# Reshaping a nanobody's interface with a bacterial HEPN domain protein

The target, a bacterial HEPN domain protein: MQNNKEIVLEWIKRADNDELNIVSILKHKDGEPSLTCFLSQQMAEKYLKALLIFYENNYPRIHSLIKLLTLISKYSPDILKEIEEEIILIEPYYIETRYSEDILAESFSWEMAEKAYESAKRIKNLVLEKLK

The starting nanobody: QVQLQESGGGLVQPGGSLRLSCIASGRTLNKYSIGWFRQVPGKERTFVSGIAWLNGLKYYVNSVKGRFTISRDRAKNTVYLQMNSLKPEDTAVYYCAAQLLLTGYEYWGQGTQVTVSS

Predicted structure:
Amino acid sequence: MQNNKEIVLEWIKRADNDELNIVSILKHKDGEPSLTCFLSQQMAEKYLKALLIFYENNYPRIHSLIKLLTLISKYSPDILKEIEEEIILIEPYYIETRYSEDILAESFSWEMAEKAYESAKRIKNLVLEKLK
Amino acid sequence: QVQLQESGGGLVQPGGSLRLSCIASGRTLNKYSIGWFRQVPGKERTFVSGIAWLNGLKYYVNSVKGRFTISRDRAKNTVYLQMNSLKPEDTAVYYCAAQLLLTGYEYWGQGTQVTVSS
């Protein structure tokens, strides 16, 4: 088995763990919708990293879904058109400013959390299809 | 090109309220974050509040949280900033700004003066 194939599978496993947590939170709704939104962005990020590693056997330390998608488009030119709205919807949920004492994100809702998960699932399914 | 037109600034006493409006034109806003910065003469512009247009996520600098509320009207392509419990330190020129999420490119309005004084 090639080393990058093992690394790809490791990233998918980490993304699937994020999904398990998302599903549990959405089923019980006894957590925070903000965590579900964040995990949905993380799930999508990990799937896109797995796809990038599959194509070029290197992975940058990038958290932006938009930047990852731009790199992937060199190998799959139509991917931006396929999931652009999903990316734009969930990109803001990765918040480097989330740890800044000066800037706070708010107004998270369960509707936002459900849509974030739907977008992450669309990205997951697209990545898995591209990996075949 | 996005074009931004602010309105709603003025003179108000401490504890008072103002509502700023920013009308955006020229493009659909789904790919933008739109918000407000403010500038005191001799200082750099600083972030106040913003909203990611498509998902509606709202951001505030800590000093205005609980006093300012950002909102959008999708039908009118307008962003509002409701400013309550105004303090003299809120005095500034307020700028509407739109940031294209894909590139980080920014469009700016002309600014509207807010003055909080007795």
């Amino acid at each position: 088995m090639q080393n990058n194939k093992e690394i790809v599978l490791e990233w998918i496993k980490r993304a699937d763990n994020d999904e398990l947590n998302i599903v549990s939170i959405l089923k019980h709704k006894d957590g925070e919708p903000s965590l579900t939104c964040f995990l949905s962005q993380q799930m999508a990020e990990k799937y896109l990293k797995a796809l990038l590693i599959f194509y070029e056997n290197n992975y940058p330390r990038i958290h932006s879904l938009i930047k990852l998608l731009t790199l992937i488009s060199k190998y799959s030119p139509d991917i931006l058109k396929e999931i652009e709205e999903e990316i734009i919807l969930i990109e803001p949920y990765y918040i480097e400013t989330r740890y800044s004492e000066d800037i706070l994100a708010e107004s998270f809702s369960w509707e936002m959390a459900e849509k974030a998960y739907e977008s992450a699932k669309r990205i997951k399914n697209l990545v898995l299809e591209k990996l075949k | 090109q996005v074009q931004l037109q602010e309105s709603g600034g003025g003179l108000v006493q401490p504890g008072g309220s103002l509502r700023l409006s920013c009308i955006a034109s020229g493009r659909t806003l789904n790919k933008y974050s739109i918000g407000w910065f403010r500038q005191v003469p001799g200082k750099e512009r600083t972030f106040v509040s913003g909203i990611a247009w498509l998902n509606g996520l709202k951001y505030y600098v800590n000093s205005v949280k609980g006093r300012f509320t950002i909102s959008r009207d999708r039908a009118k392509n307008t962003v509002y900033l409701q400013m309550n419990s105004l303090k003299p330190e809120d005095t500034a020129v307020y700028y509407c700004a739109a940031q294209l999420l894909l590139t980080g490119y920014e469009y700016w309005g002309q600014g509207t003066q807010v003055t909080v004084s007795s």

The site spans a helical stretch of the target from E84 to Y93, a strand from I103 to E106, and neighbouring residues. Numbering is sequential along each chain, not by an antibody scheme. All structures and binding effects here are computed predictions, not laboratory measurements. Each variant is built on, and compared with, the working design, meaning the best one so far.

## Contacts across the three binding loops

The first change is L101I in the nanobody's CDR3. The starting design has no reliable pose, so L101 has no assignable contacts. Binding is expected to increase, and L101I is kept. I101 rests against target I88 and E91. Isoleucine branches closer to the backbone than leucine, which may steady the loop against the helix.

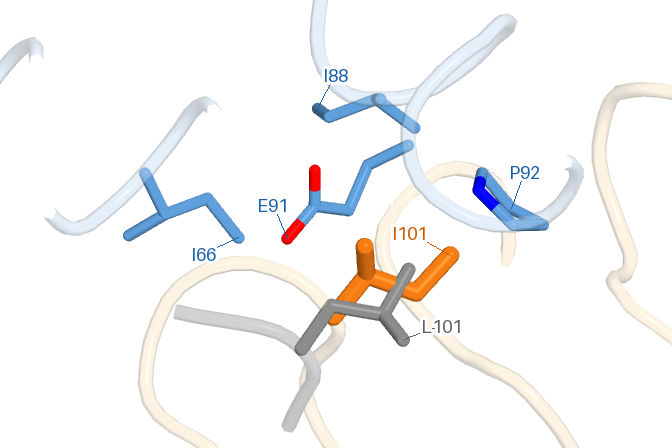
Close-up of L101I near target I88 and E91, with the old side chain gray, the new one orange and target residues blue. The close-ups each come from a single predicted structure, whose polar contacts are dashed; the description keeps to bonds found in a majority of the models.

Next come K58T in CDR2 and Q99R in CDR3. K58 forms a backbone hydrogen bond with target E106 and lies against S107, while Q99 only grazes target R98. By the model's reckoning, this variant binds about as well as the working design, which stays unchanged. T58 retains those contacts and adds hydrogen bonds to both residues, and R99 brushes target Y99. Extra hydrogen bonds need not pay, perhaps because they replace bonds to water.

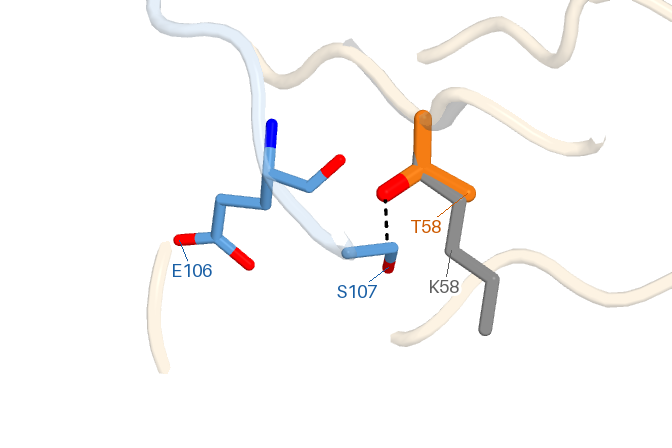
Close-up of K58T with target E106 and S107.

Another variant combines K31N, L57N and K58Y. In CDR1, K31 forms a salt bridge with target E84 and touches I88. In CDR2, L57 nestles among target P92, Y93, A105, F108 and M112, and K58 meets E106 and S107. Affinity is estimated to be far lower, and the variant is dropped. No dependable pose remains. Losing both a charge pair and a hydrophobic contact could explain this, but the effects cannot be separated.

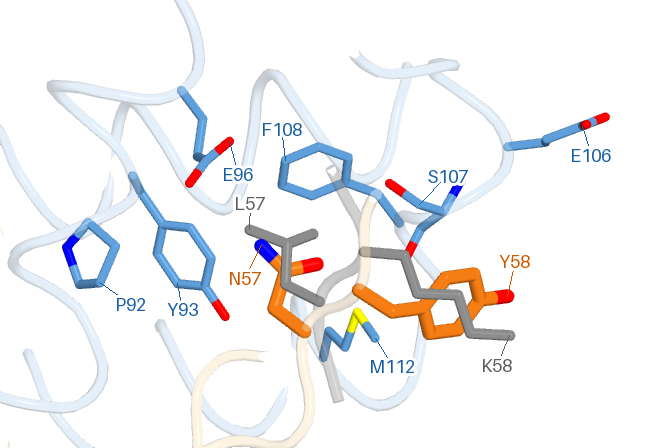
Close-up of L57N and K58Y near target P92, Y93, E106, S107 and F108.

N55S, Q99E and I101L are made together. N55 in CDR2 hydrogen-bonds to the backbone of target L89, Q99 grazes target R98, and I101 touches target I88 and E91. Binding is expected to decrease, so none is kept. The pose becomes uncertain. Undoing L101I plausibly contributes, though the other changes may too.

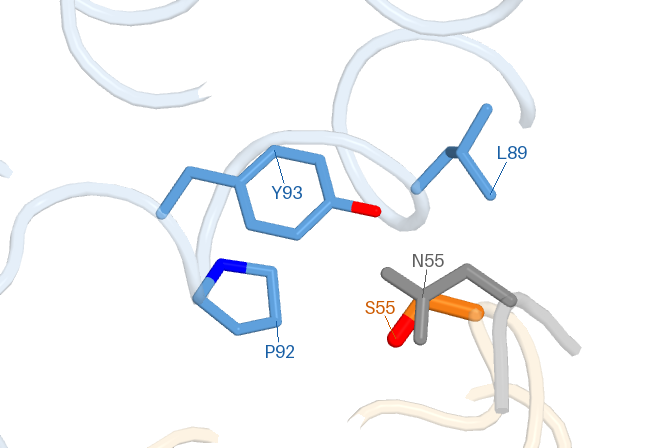
Close-up of N55S with target L89, P92 and Y93.

The next variant pairs S33I in CDR1 with Q99R. S33 has no consistent contact, and Q99 only skims target R98. The model rates this a stronger binder, and both changes join the working design. Neither new side chain holds a steady contact with the target, so the contacts do not explain the gain.

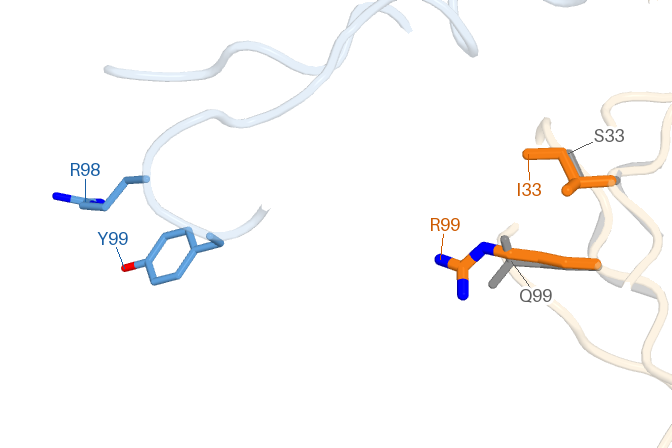
Close-up of Q99R and S33I with target R98 and Y99.

I33S, N55P and K58T follow. I33 makes no steady contact, N55 now bonds to target Y93 and the L89 backbone while leaning on Y93, and K58 still meets E106 and S107. Estimated affinity falls far below that of the working design, and the variant is discarded. It has no reliable pose. Proline cannot supply asparagine's side-chain hydrogen bonds, but with two other changes present it cannot be singled out.

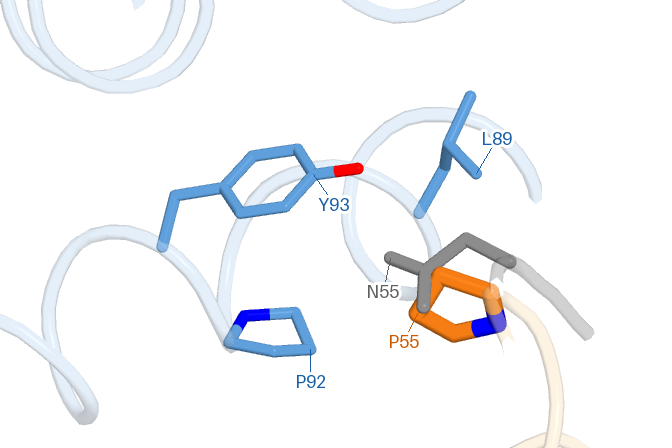
Close-up of N55P with target L89, P92 and Y93.

L102F alters a CDR3 leucine that sits against target I66, E84 and I88. Binding is expected to decrease, and leucine stays. F102 reaches the same residues, but its neighbour I101 loses touch with target I88. The larger, rigid ring probably nudges the loop out of its fit.

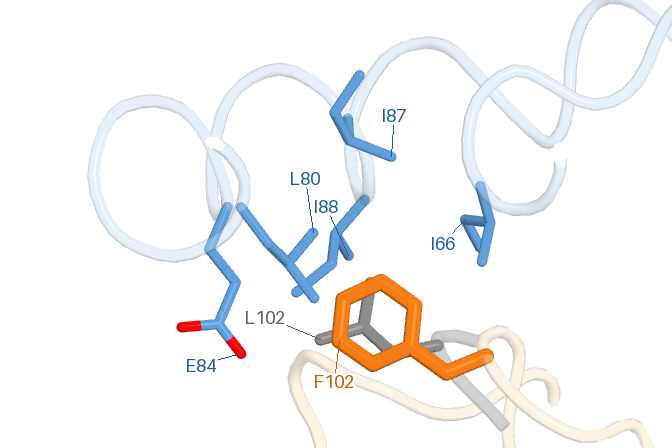
Close-up of L102F with target I66, E84, I87 and I88.

## CDR2 and the surface around target P92

L54A, N55P and K58Y all fall in CDR2. L54 touches target L89, N55 bonds to Y93 and the L89 backbone, and K58 lies along E106 and S107. By the model's reckoning this is a stronger binder, and it becomes the working design.

A54 only grazes target I88 and L89, P55 settles on L89 and P92, and Y58 keeps the bond to E106 while adding a backbone hydrogen bond to S107. Elsewhere, binder G56 bonds to target S107, V61 meets target E101 and N62 meets target L104, while binder L102 leaves target I66. The loop seems to seat better as a whole. Both N55P and K58Y have appeared in variants predicted to be much weaker, so a combination's result is no verdict on each member.

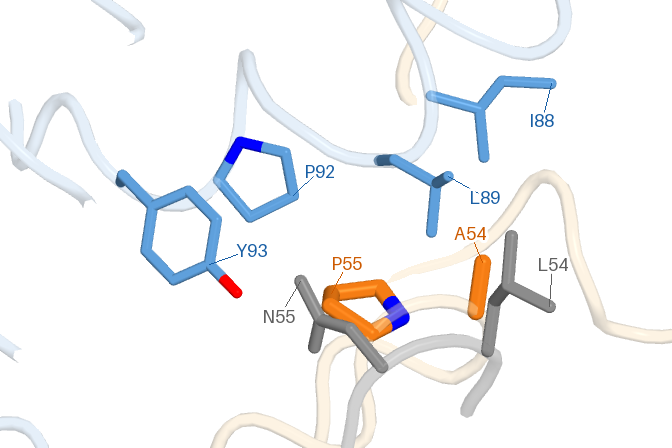
Close-up of N55P and L54A with target I88, L89, P92 and Y93.

L57N is now made alone, replacing the leucine amid target P92, Y93, A105, F108 and M112. Affinity is estimated to be far lower, and L57 is retained. The model finds no trustworthy pose. Asparagine is close to leucine in size, so the likely problem is burying a polar amide in a hydrophobic patch.

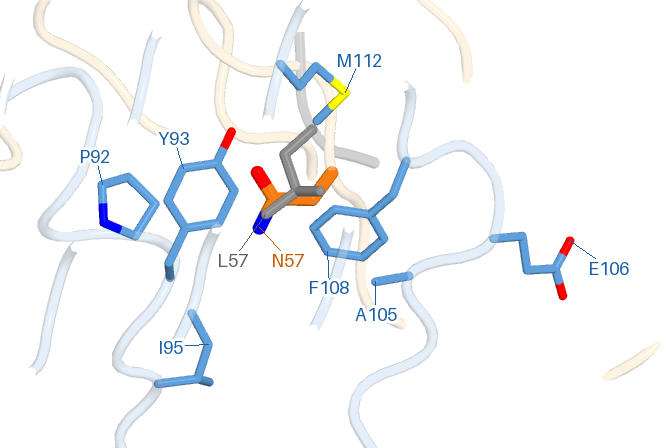
Close-up of L57N with target P92, Y93, F108 and M112.

P55Q replaces the proline resting on target L89 and P92. Binding is expected to drop sharply, so proline stays. Q55 hydrogen-bonds to the L89 backbone, and binder Y58, Y60 and L102 pick up contacts. However, L57 loses target A105 and M112, and K31 loses target I88. The long polar side chain appears to disturb packing that is worth more than these additions.

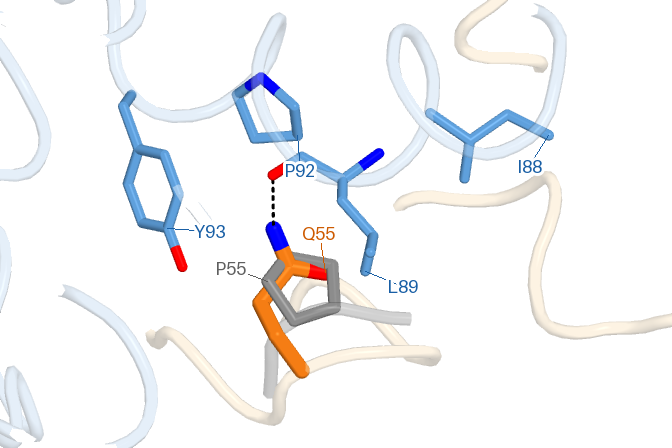
Close-up of P55Q with target I88, L89, P92 and Y93.

L57P puts proline in place of the leucine that spans target P92, Y93, A105, F108 and M112. The model judges this a much weaker binder, and it is set aside. No reliable pose emerges. Proline is nonpolar, but it has less reach than leucine and restricts the backbone, and either could spoil the fit.

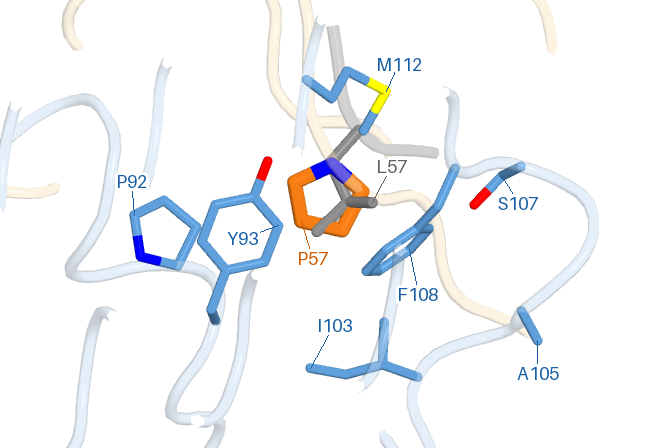
Close-up of L57P with target P92, Y93, F108 and M112.

P55V swaps the proline on target L89 and P92 for valine. Estimated affinity is close to that of the working design, which keeps P55. V55 touches target L89, Y93 and M112, while binder L57 gives up P92 and M112 and binder N62 gives up target L104. Gains and losses seem to balance, suggesting that another compact nonpolar residue can stand in for proline.

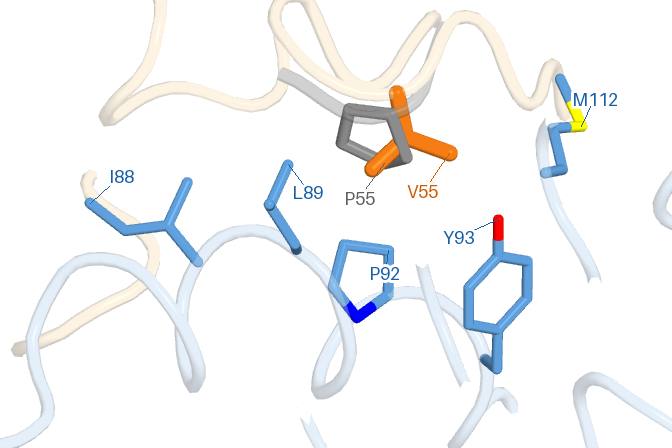
Close-up of P55V with target L89, P92, Y93 and M112.

## CDR3 and the surrounding surface

L102E changes the binder leucine that now lies against target E84, I87 and I88. Binding is expected to decrease greatly, and the change is rejected. The pose is no longer dependable. Glutamate would put a negative charge beside E84 and against hydrophobic isoleucines, probably paying for both repulsion and lost hydration.

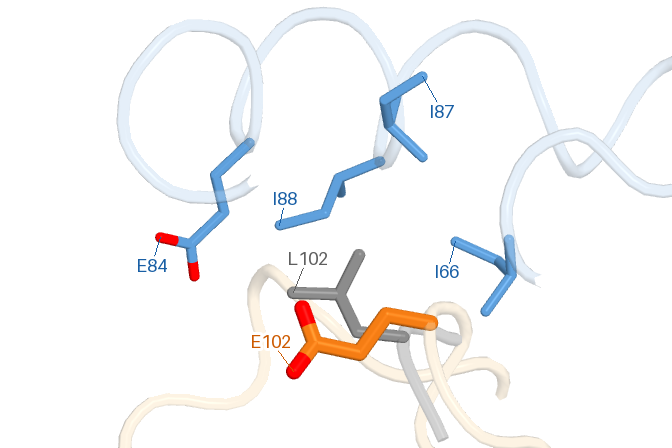
Close-up of L102E, laid onto the earlier design's pose, with target I66, E84, I87 and I88.

A54L, Y58T and R99E come together. A54 grazes target I88 and L89, Y58 bonds to E106 and S107, and binder R99 sits near the like charge of target R98. By the model's reckoning the variant is a weaker binder, and it is not adopted.

E99 forms a salt bridge with target R98 and a hydrogen bond to target Y99. L54 touches L89, T58 bonds to E106 and S107, and binder I33 and L102 gain contacts. Yet P55 leaves target L89 and P92, and G56 loses its bond to S107. A less well seated CDR2 may outweigh the new charge pair.

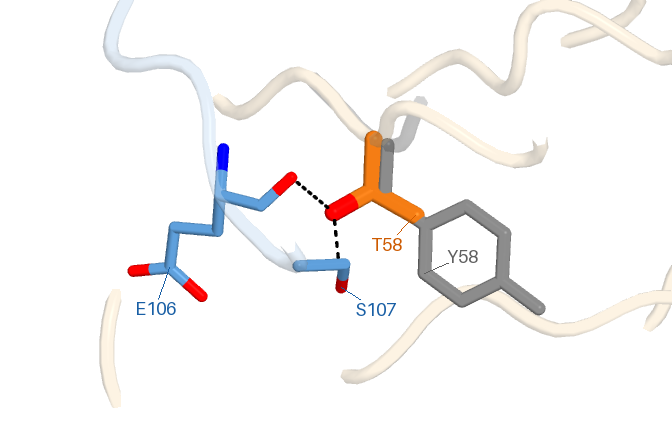
Close-up of Y58T with target E106 and S107.

Y105Q changes a CDR3 tyrosine that has no steady contact with the target. Affinity is estimated to be higher, and the change is carried forward. Q105 makes no steady contact either. An effect on the loop's shape is possible, but the contacts offer no explanation.

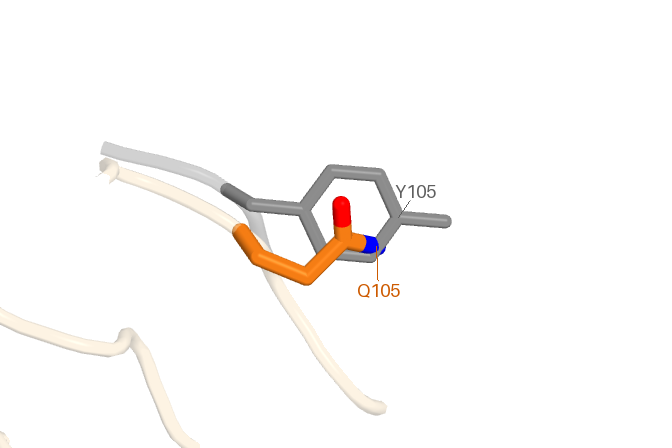
Close-up of Y105Q, with no target residue close enough to be drawn.

T28S changes a CDR1 threonine that also lacks a consistent contact. Binding is expected to stay level, and T28 remains. S28 likewise stays clear of the target, so removing a methyl group here probably matters little.

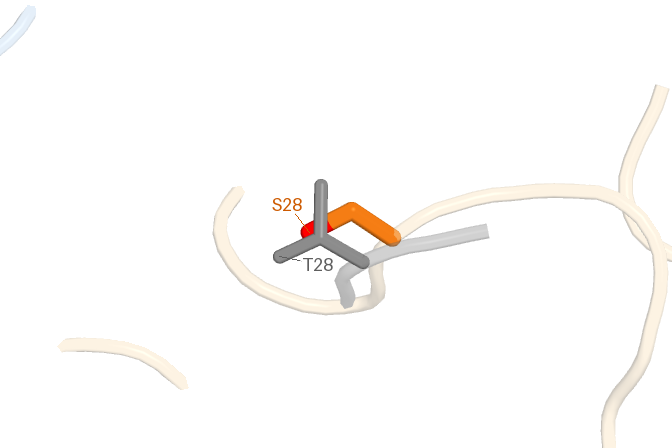
Close-up of T28S, with no target residue near enough to show.

## CDR2 between the helix and the strand

A52F replaces a CDR2 alanine that touches target P92. The model rates it a far weaker binder, and alanine stays. F52 reaches target P92 and I103, but the pose shifts. Binder L57 gains target I103 and Y58 pairs with target L104, while F47 loses I103, G56 loses S107 and L57 loses M112. The ring seems too bulky for the space and displaces the loop.

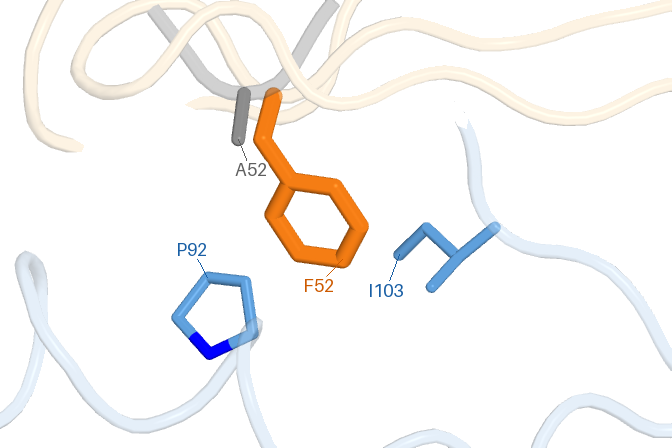
Close-up of A52F with target P92 and I103.

A54R, P55G and L57P are combined. A54 skims target I88 and L89, P55 rests on L89 and P92, and L57 covers P92, Y93, A105, F108 and M112. Affinity is estimated to be far lower, and none is kept. R54 forms a salt bridge with target E85, but G55 has no steady contact and P57 misses P92. The backbone bonds from G56 and Y58 to target S107 vanish, as does the salt bridge from binder K65 to target E106. L57P alone is already predicted to be very costly, so it may account for much of the loss.

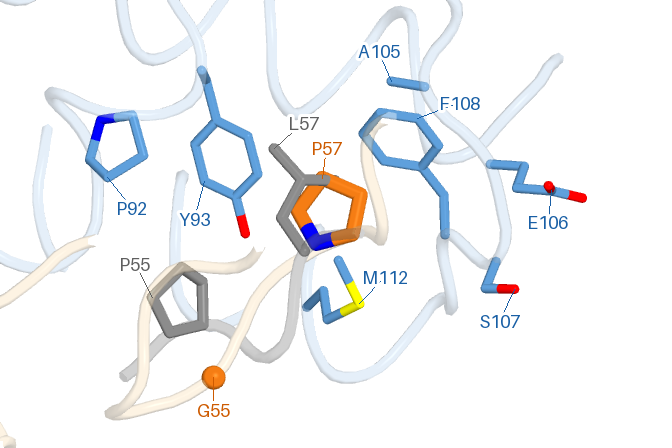
Close-up of L57P and P55G with target P92, Y93, S107, F108 and M112.

## What the target wants

The best design carries S33I, L54A, N55P, K58Y, Q99R, L101I and Y105Q. It is predicted to bind far better than the starting nanobody, and its interface is modelled with confidence.

Its sequence: QVQLQESGGGLVQPGGSLRLSCIASGRTLNKYIIGWFRQVPGKERTFVSGIAWAPGLYYYVNSVKGRFTISRDRAKNTVYLQMNSLKPEDTAVYYCAARLILTGQEYWGQGTQVTVSS

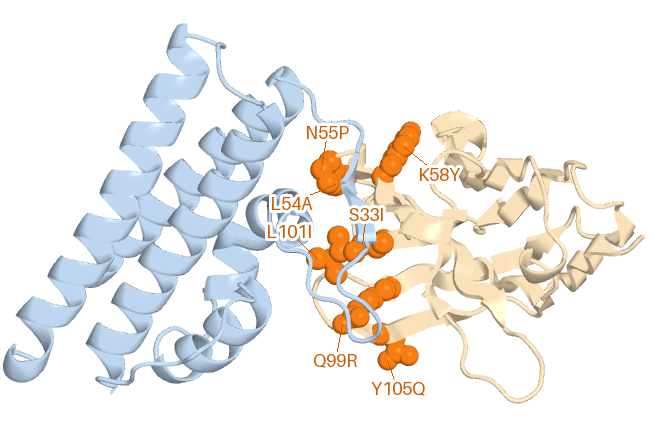
The whole final complex, with the target pale blue, the binder pale orange and side chains that differ from the start as orange spheres.

The predictions favor a hydrophobic centre in CDR2: leucine at 57 among target P92, Y93, A105, F108 and M112, compact proline or valine at 55, and a small residue at 52.

Beside this, the modelled interface runs along the target's strand and flanking loops. Binder Y58, Y60 and N62 pair backbone to backbone with target E106, L104 and D102, and G56 and Y58 bond to S107. Binder F47 and Y59 cover target I103, Y59 also bonds to the P92 backbone, and K65 forms a salt bridge with E106. On the helix, the predictions favor isoleucine at 101 and leucine at 102 against target I88, with K31 offering a positive charge to E84. They also favor Q105 and the I33 and R99 pair, for reasons the contacts leave open.

The predictions argue against asparagine or proline at 57, a long polar side chain at 55, aromatic bulk at 52 or 102, and negative charge at 102. A new salt bridge or hydrogen bond is not expected to help if it comes at the cost of CDR2's fit.